# Redesigning a profilin minibinder, swap by swap

The target is profilin from the fungal order Sordariales, possibly just one domain of the protein.

Target sequence: MAYAKSFSARYADEKTILDQLNKIFPMSTGVAIIYQRGRFICSTPRELTREESSAIKAAIKANHYDDDGL

Starting minibinder, 91 residues: GKRIIRVTAKRLTPSEQREIARVLLGLEPGDITLDSPPRDNVDENGKERIETDFRRRDKETGEPQIIRFYQPLDPSELYSEIEIEPYPELQ

This is the structural model for those sequences.
Amino acid sequence: MAYAKSFSARYADEKTILDQLNKIFPMSTGVAIIYQRGRFICSTPRELTREESSAIKAAIKANHYDDDGL
Amino acid sequence: GKRIIRVTAKRLTPSEQREIARVLLGLEPGDITLDSPPRDNVDENGKERIETDFRRRDKETGEPQIIRFYQPLDPSELYSEIEIEPYPELQ
Repeated sequence: MAYAKSFSARYADEKTILDQLNKIFPMSTGVAIIYQRGRFICSTPRELTREESSAIKAAIKANHYDDDGL
Repeated sequence: GKRIIRVTAKRLTPSEQREIARVLLGLEPGDITLDSPPRDNVDENGKERIETDFRRRDKETGEPQIIRFYQPLDPSELYSEIEIEPYPELQ
């Protein structure tokens, strides 16, 4: 079984998202990502929890922080 | 057009490949079927790979499409790629 979750690609890159997914599913098969229409769509072997989704969004935000020049 | 999907996993079964493609493309379970079983092949550079084909119909055009999974023959490699092409068959 596979589940879909998407994230805005505006301030994200594929590697940031994949690195987080690999922490959540280090031994899992079937973690995949595709870019489509300004979004990254991810396939996972189970539905991401709210906490896992928030962690991915936080990682995207942290990576974007360097561009904001804070 | 050709679309590249990156999969960070070891070897995938045809069932797993079908589910990944279905989910990423937003398809219903019956809309994608196995077209060809896994087979060994070589790419244009002579690198060995495993190919598995699925087919679907494009809902907008009605044309059949082939979804071809490429996996490295070497099981230590962690990336697979998916190629989605119009099926250039007889119609």

The structures and binding effects described here, however plausible, are computed predictions rather than measurements.

In the starting model, the binder's first strand pairs with the target's backbone: binder Arg6 hydrogen-bonds to target Ile33, and binder Thr8 to target Val31. The binder's first helix lies alongside, placing Ile20, Val23 and Leu24 against a largely nonpolar target surface that includes Ala2, Ala4, Gly30, Ala32 and Ile34.

A script chooses the swaps. Each variant is built on the best design so far, called the parent, and compared with it.

## 1. Arg3 to Gln, Val7 to Ala, Leu12 to Met, Val23 to Leu

On the binder's first strand, Arg3 hydrogen-bonds to target Gln36 and Val7 rests against target Ala32. Leu12, in a loop, grazes target Gly30, while Val23 on the helix covers target Ala2 and Ala4.

Together, these swaps appear detrimental to predicted binding. The variant has no reliable bound structure, so the cause is uncertain, although shortening two strand side chains may cost useful contacts.

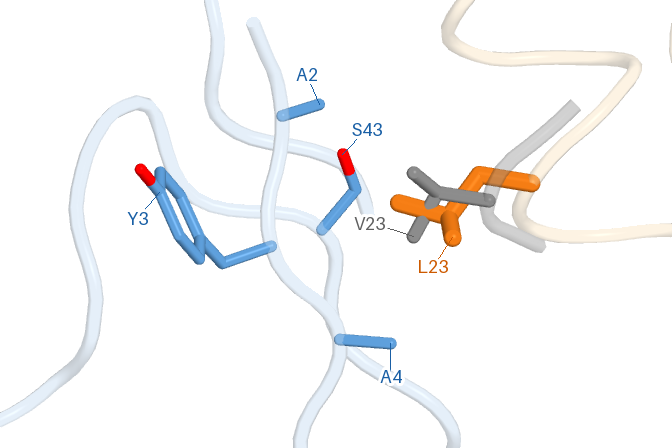
Binder Val23 to Leu near target Ala2, Tyr3, Ala4 and Ser43, with the old side chain gray, the new one orange and target residues blue. Each close-up shows one of several predicted models, with close polar atoms joined by dashes; the discussion ignores those that don't recur across predictions.

## 2. Glu16 to Arg

Glu16, on the binder's first helix, only brushes target Thr29. Introduced into the binder, arginine leaves predicted affinity about where it was.

Arg16 hydrogen-bonds to the backbone of target Thr29, while binder Ile20 loses contact with target Gly30. The two changes may offset each other, and the sign of the charge seems to matter little here.

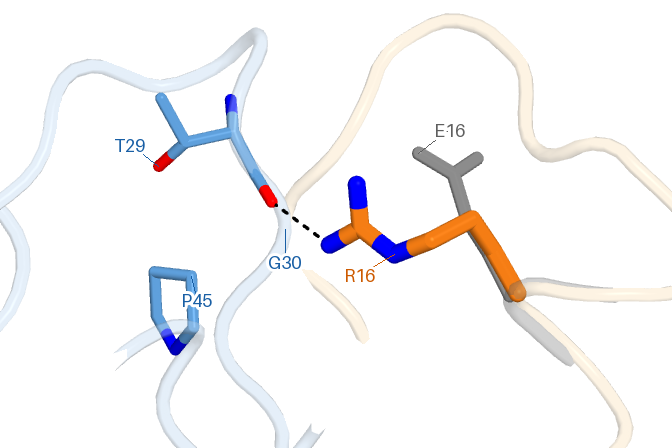
Binder Glu16 to Arg beside target Thr29, Gly30 and Pro45.

## 3. Val7 to Gln, Glu16 to Asp, Val23 to Tyr, Tyr79 to Phe

Binder Val7 sits on target Ala32, and binder Val23 on target Ala2 and Ala4. Glu16 lightly touches target Thr29, and Tyr79, on the binder's sixth strand, just reaches target Leu18.

This variant is a predicted regression from the parent, and its placement on the target is unresolved. Polar glutamine and bulky tyrosine may suit these alanines less well than valine does, but neither swap is tested alone.

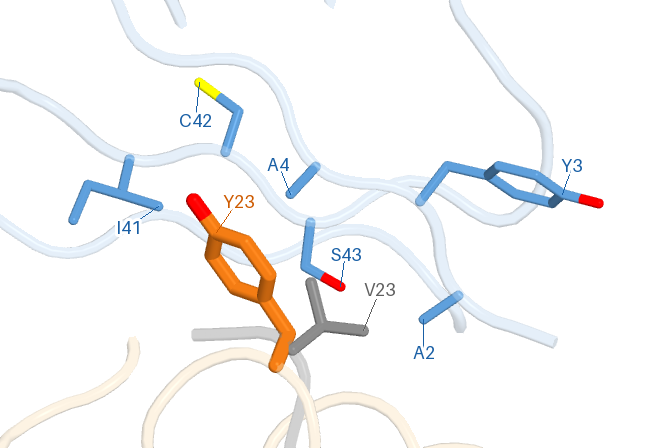
Binder Val23 to Tyr with target Ala2, Ala4, Ile41 and Ser43.

## 4. Ala9 to Val, Gln17 to Lys, Leu24 to Phe, Glu44 to Leu

On the binder's helix, Leu24 nestles among target Ala32, Ile34, Cys42 and Ser43. Ala9, on its first strand, skims target Gly30. Helix residue Gln17 and loop residue Glu44 make no lasting contact with the target.

The combination appears to harm binding in the prediction, which yields no trustworthy complex. A rigid aromatic ring could crowd the space around position 24, though the other swaps may contribute.

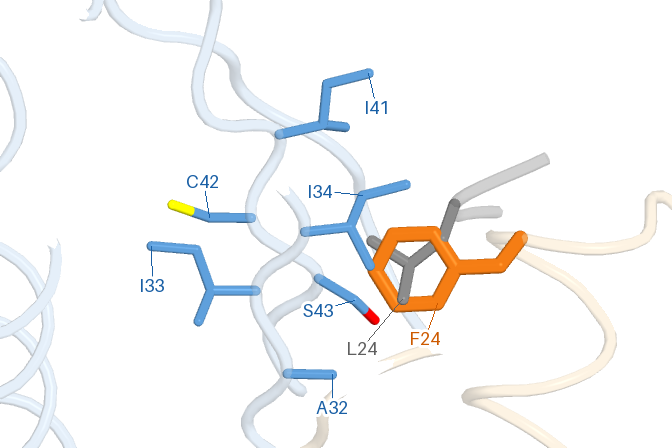
Binder Leu24 to Phe among target Ala32, Ile34, Cys42 and Ser43.

## 5. Leu12 to Phe

Leu12 lies in the loop between the binder's first strand and helix, just within reach of target Gly30. With phenylalanine there, computed affinity is conserved.

The ring settles against target Gly30, and binder Lys10 gains a hydrogen bond to the backbone of target Ser28. However, binder Ile20 comes away from Gly30, so the swap may simply trade one contact for another.

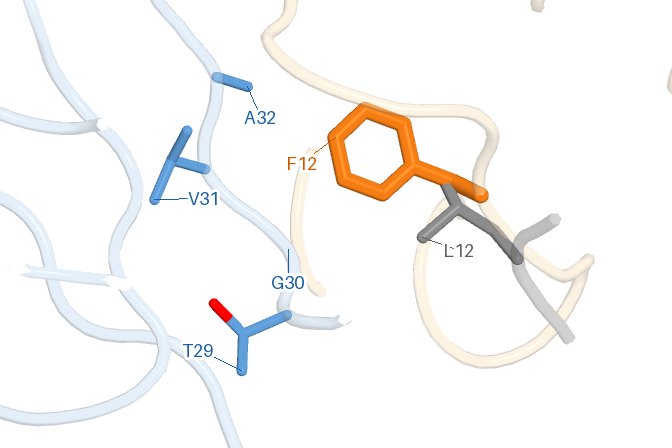
Binder Leu12 to Phe beside target Thr29, Gly30, Val31 and Ala32.

## 6. Glu19 to Tyr

Glu19, on the binder's helix, makes glancing contact with target Met1 and Ala2. The swap to tyrosine is a predicted step back from the parent.

No dependable structure emerges to explain it. The start of the target chain may favor a negative charge nearby, or leave too little room for a ring.

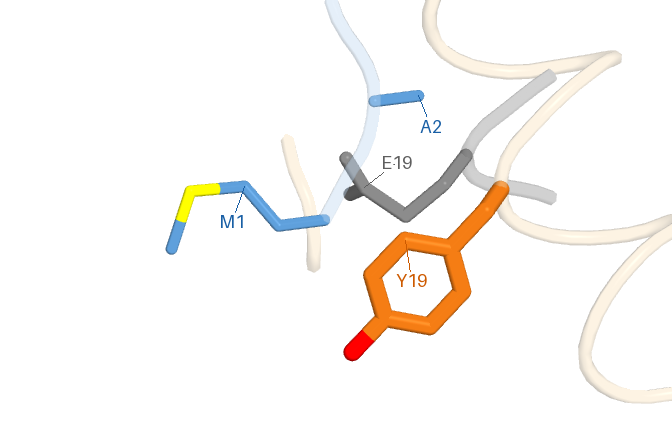
Binder Glu19 to Tyr next to target Met1 and Ala2.

## 7. Arg6 to Lys

Binder Arg6 pairs with target Ile33 through its backbone. Swapping it for lysine appears inconsequential for predicted binding.

Lys6 keeps that bond, lies against target Glu14 and Leu18, and forms a salt bridge with the glutamate. Binder Thr8 also adds a hydrogen bond to the backbone of target Val31. These extra contacts bring no clear benefit, perhaps because the backbone pairing matters most here.

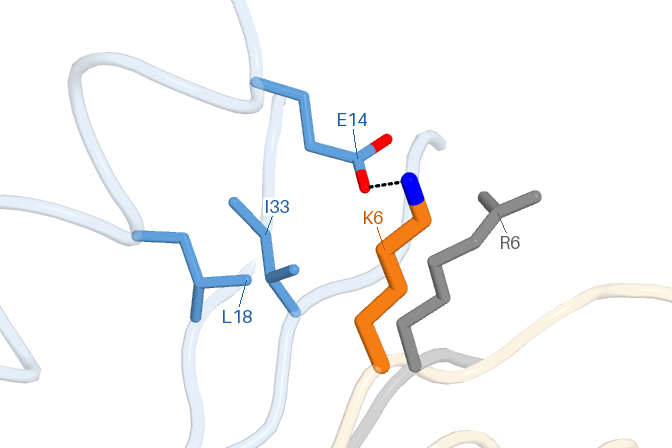
Binder Arg6 to Lys with target Glu14, Leu18 and Ile33.

## 8. Glu16 to Tyr

This swap puts an aromatic ring on the helix where binder Glu16 brushes target Thr29. The resulting affinity is predicted to be essentially unchanged.

Tyr16 reaches target Met1 and Ala2, while binder Ile20 again loses target Gly30. As with arginine, a gain and a loss may cancel.

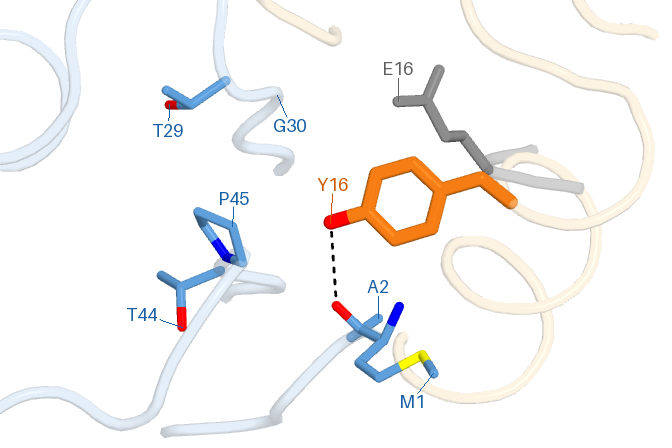
Binder Glu16 to Tyr near target Met1, Ala2, Thr29 and Gly30.

## 9. Arg3 to Leu

Arg3, early in the binder's first strand, hydrogen-bonds to target Gln36, which a leucine side chain cannot do. The prediction shows no real change from the parent.

This suggests the bond is dispensable, but the variant's bound position is too uncertain to confirm that.

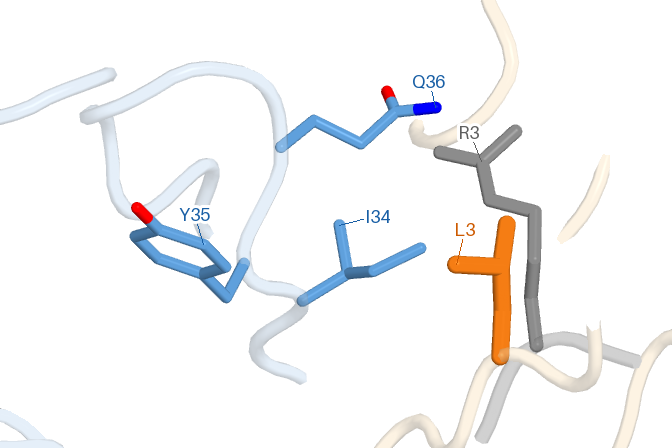
Binder Arg3 to Leu beside target Ile34, Tyr35 and Gln36.

## 10. Glu16 to Asp, Glu19 to Arg, Leu24 to Glu

All three swaps fall on the binder's helix. Glu16 grazes target Thr29, Glu19 grazes target Met1 and Ala2, and Leu24 occupies the patch around target Ala32 and Ile34.

The set appears detrimental to computed binding and gives no convincing complex. Burying a charge at position 24 is probably costly, and reversing the charge at 19 could add to the penalty.

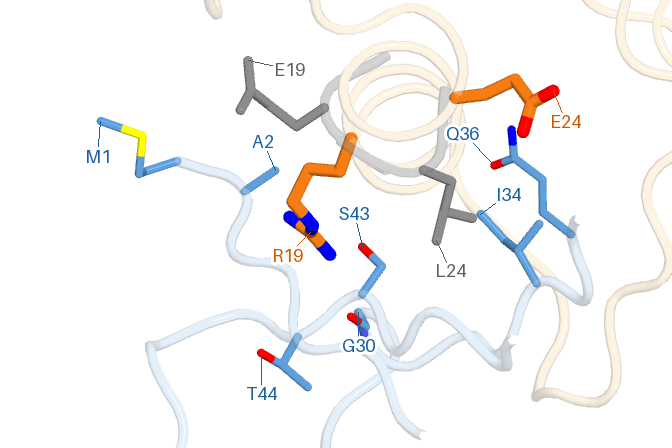
Binder Leu24 to Glu and Glu19 to Arg with target Met1, Ala2, Ile34, Gln36 and Ser43.

## 11. Leu12 to Phe, Glu16 to Thr, Glu19 to Trp, Ile20 to Phe

On the binder's helix, Ile20 leans on target Gly30. Binder Leu12, Glu16 and Glu19 make only faint contacts, with target Gly30, Thr29 and the first two residues respectively.

Introduced together, the swaps compromise predicted affinity, and the new contacts cannot be read with confidence. Phe12 is tolerated alone, so the large rings at 19 and 20 are likelier suspects, perhaps holding the helix off the target.

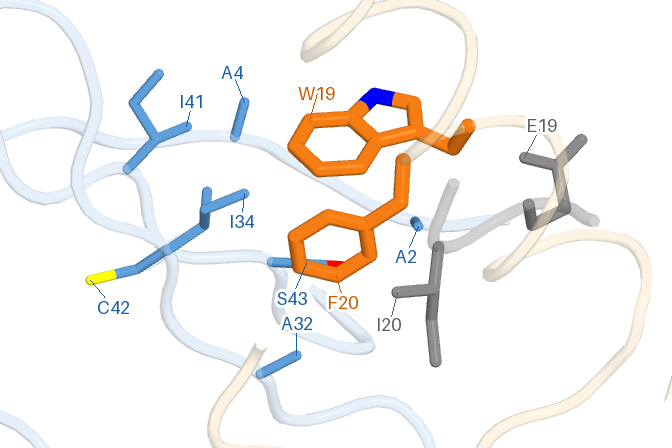
Binder Glu19 to Trp and Ile20 to Phe near target Ala2, Ala4, Ala32 and Ile34.

## 12. Leu24 to Lys

Binder Leu24, in contact with target Ala32, Ile34, Cys42 and Ser43, now changes alone. The lysine variant is predicted to fall behind the parent.

Its bound arrangement is uncertain, but the loss belongs to this one swap. A long, charged side chain probably fits poorly against a mostly nonpolar patch.

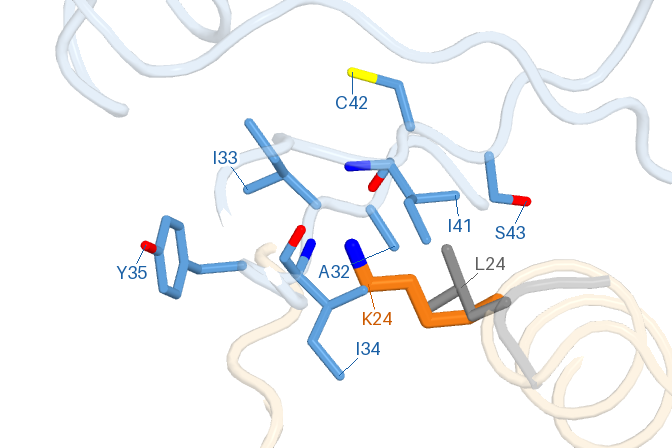
Binder Leu24 to Lys, laid onto the parent's pose, among target Ala32, Ile34, Cys42 and Ser43.

## 13. Ile20 to Val

Binder Ile20 rests on target Gly30, and valine keeps its branched shape with one carbon fewer. The swap appears strongly beneficial to predicted binding, and this variant becomes the parent.

The binder shifts on the target. Val20 now meets target Ala32, and binder Val7 moves from that alanine to target Ile34. Binder Thr8 gives up its backbone bond with target Val31 to touch and hydrogen-bond with target Glu14, while binder Leu24 leaves target Ser43. The smaller side chain probably lets the helix and strand find a better seat together.

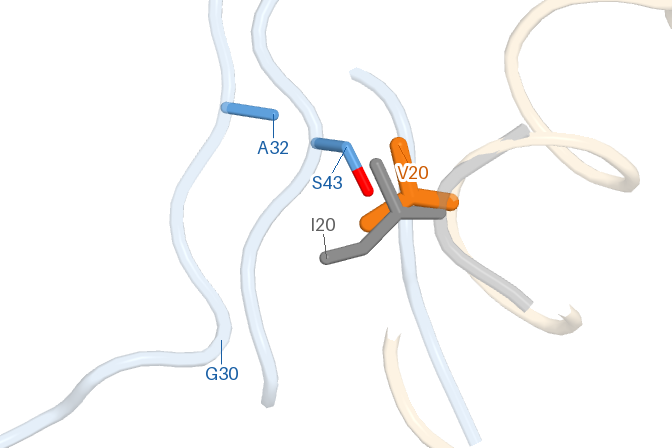
Binder Ile20 to Val with target Gly30, Ala32 and Ser43.

## 14. Lys10 to Val, Glu16 to Gln, Leu78 to Met

In the new parent, binder Glu16 hydrogen-bonds to target Thr29 and lies against it and Gly30. Two binder loop residues make lighter contact: Lys10 with target Asn22, Pro26, Ser28, Thr29 and Val31, and Leu78 with target Leu18.

With these swaps, modelled affinity is conserved, so the parent stays. Val10 meets target Met27, Met78 meets target Leu18, and Gln16 bonds to the backbone of target Ser28 while still touching Gly30. The new contacts seem worth about as much as the old.

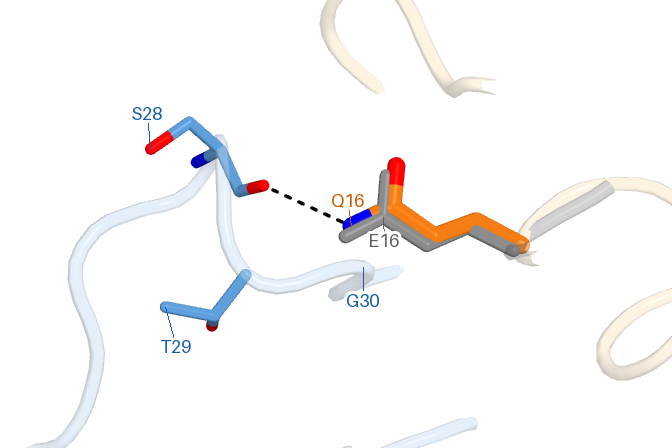
Binder Glu16 to Gln beside target Ser28, Thr29 and Gly30.

## 15. Lys10 to Val, Glu16 to Gln, Leu24 to Ala, Glu51 to Arg

Binder Lys10 and Glu16, both near target Thr29, take the same swaps again. Binder Leu24 sits on target Ile34 and Ile41 in this parent, while Glu51, on the binder's fourth strand, has no stable target contact.

The result is a large predicted improvement on the parent, and all four swaps carry forward.

Val10 and Gln16 repeat their contacts from variant 14. Ala24 still touches target Ile34, and its backbone hydrogen-bonds to target Gln36. Binder Val20 and Val23 close onto Ile34 as binder Ile5 and Val7 leave it, and Val23 trades target Ala4 for Ser43. A smaller residue at 24 plausibly lets the helix settle closer, but its effect is not separated from that of Arg51 or the other swaps.

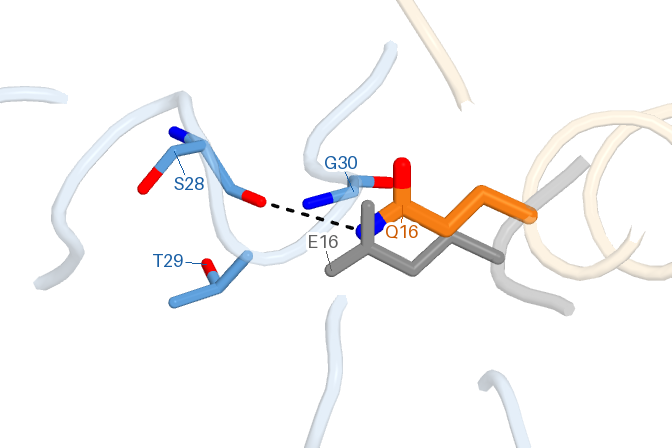
Binder Glu16 to Gln in this variant, with target Ser28, Thr29 and Gly30.

## 16. Gln16 to Phe, Val20 to Leu, Ala24 to Asp

Along the binder's helix, Gln16 engages target Ser28 and Gly30, Val20 covers target Ala32 and Ile34, and Ala24 meets target Ile34 and Gln36.

These swaps appear severely detrimental to predicted binding, leaving no credible bound structure. They remove a hydrogen-bonding side chain, enlarge position 20 and put a charge beside target Ile34, any of which could disrupt the fit.

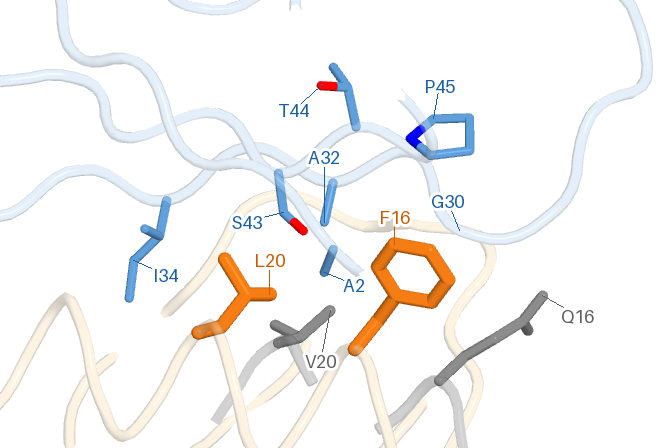
Binder Gln16 to Phe and Val20 to Leu near target Gly30, Ala32, Ile34 and Ser43.

## 17. Arg56 to Tyr, Leu78 to Met, Gln91 to Asn

Binder Leu78 skims target Leu18 from its loop. Neither Arg56, on the binder's fourth strand, nor Gln91, at its end, consistently touches the target.

Introduced together, the swaps improve predicted affinity, and all three are kept. Met78 makes fuller contact with target Leu18, while the other two still make no steady contact. The same methionine contact appears in variant 14 without a net gain, so the contacts do not fully explain this result.

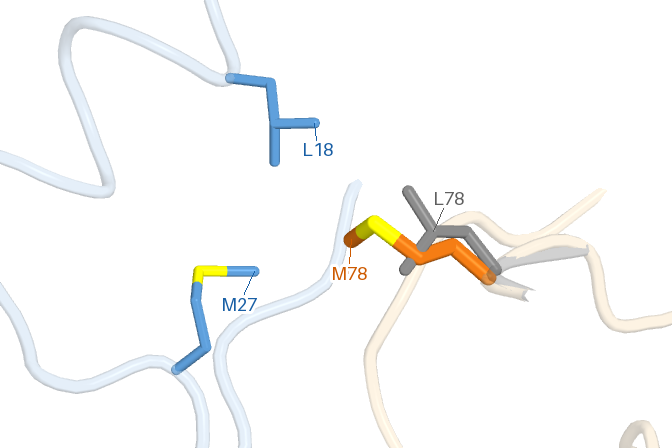
Binder Leu78 to Met beside target Leu18 and Met27.

## The final design

Variant 17 is the best overall, with a confidently modelled interface and far better predicted binding than the start. It carries Val10, Gln16, Val20, Ala24, Arg51, Tyr56, Met78 and Asn91.

Final sequence: GKRIIRVTAVRLTPSQQREVARVALGLEPGDITLDSPPRDNVDENGKERIRTDFRYRDKETGEPQIIRFYQPLDPSEMYSEIEIEPYPELN

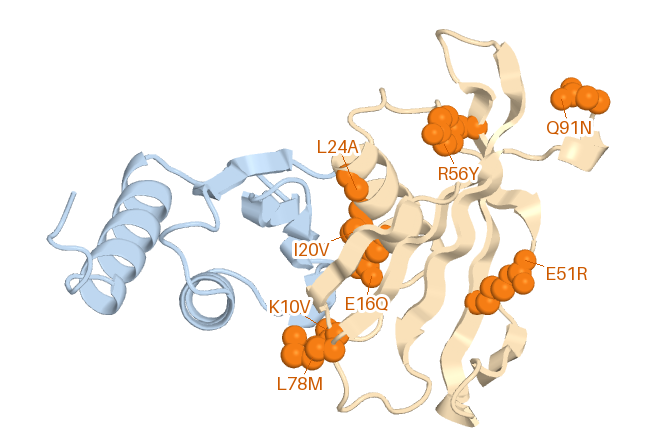
The final complex, with the target pale blue, the binder pale orange and side chains that differ from the start as orange spheres.

## What this target wants

The predictions favor a paired strand beside a close-fitting helix. In the final model, binder Arg6 and Thr8 make backbone bonds with target Tyr35 and Ile33, two residues along from their starting partners. Their positive and hydroxyl side chains both engage target Glu14.

On the helix, the favored side chains are compact and nonpolar: valine at 20 and 23 and alanine at 24, gathered around target Ile34. Val20 has the clearest evidence, as the only gain from a single swap. Binder Glu19, which ends up against target Met1 and Ala2, also looks worth keeping.

The edges look more forgiving. Binder position 16 tolerates charged, polar and aromatic residues in the settings tried. Nonpolar Val10 and Met78 cover target Met27 and Leu18, though neither shows a benefit in isolation.

The predictions argue against lysine at binder position 24 and tyrosine at 19. Less directly, through combined swaps, they also disfavor acids at 24 and bulkier side chains at 20, 23 and 24.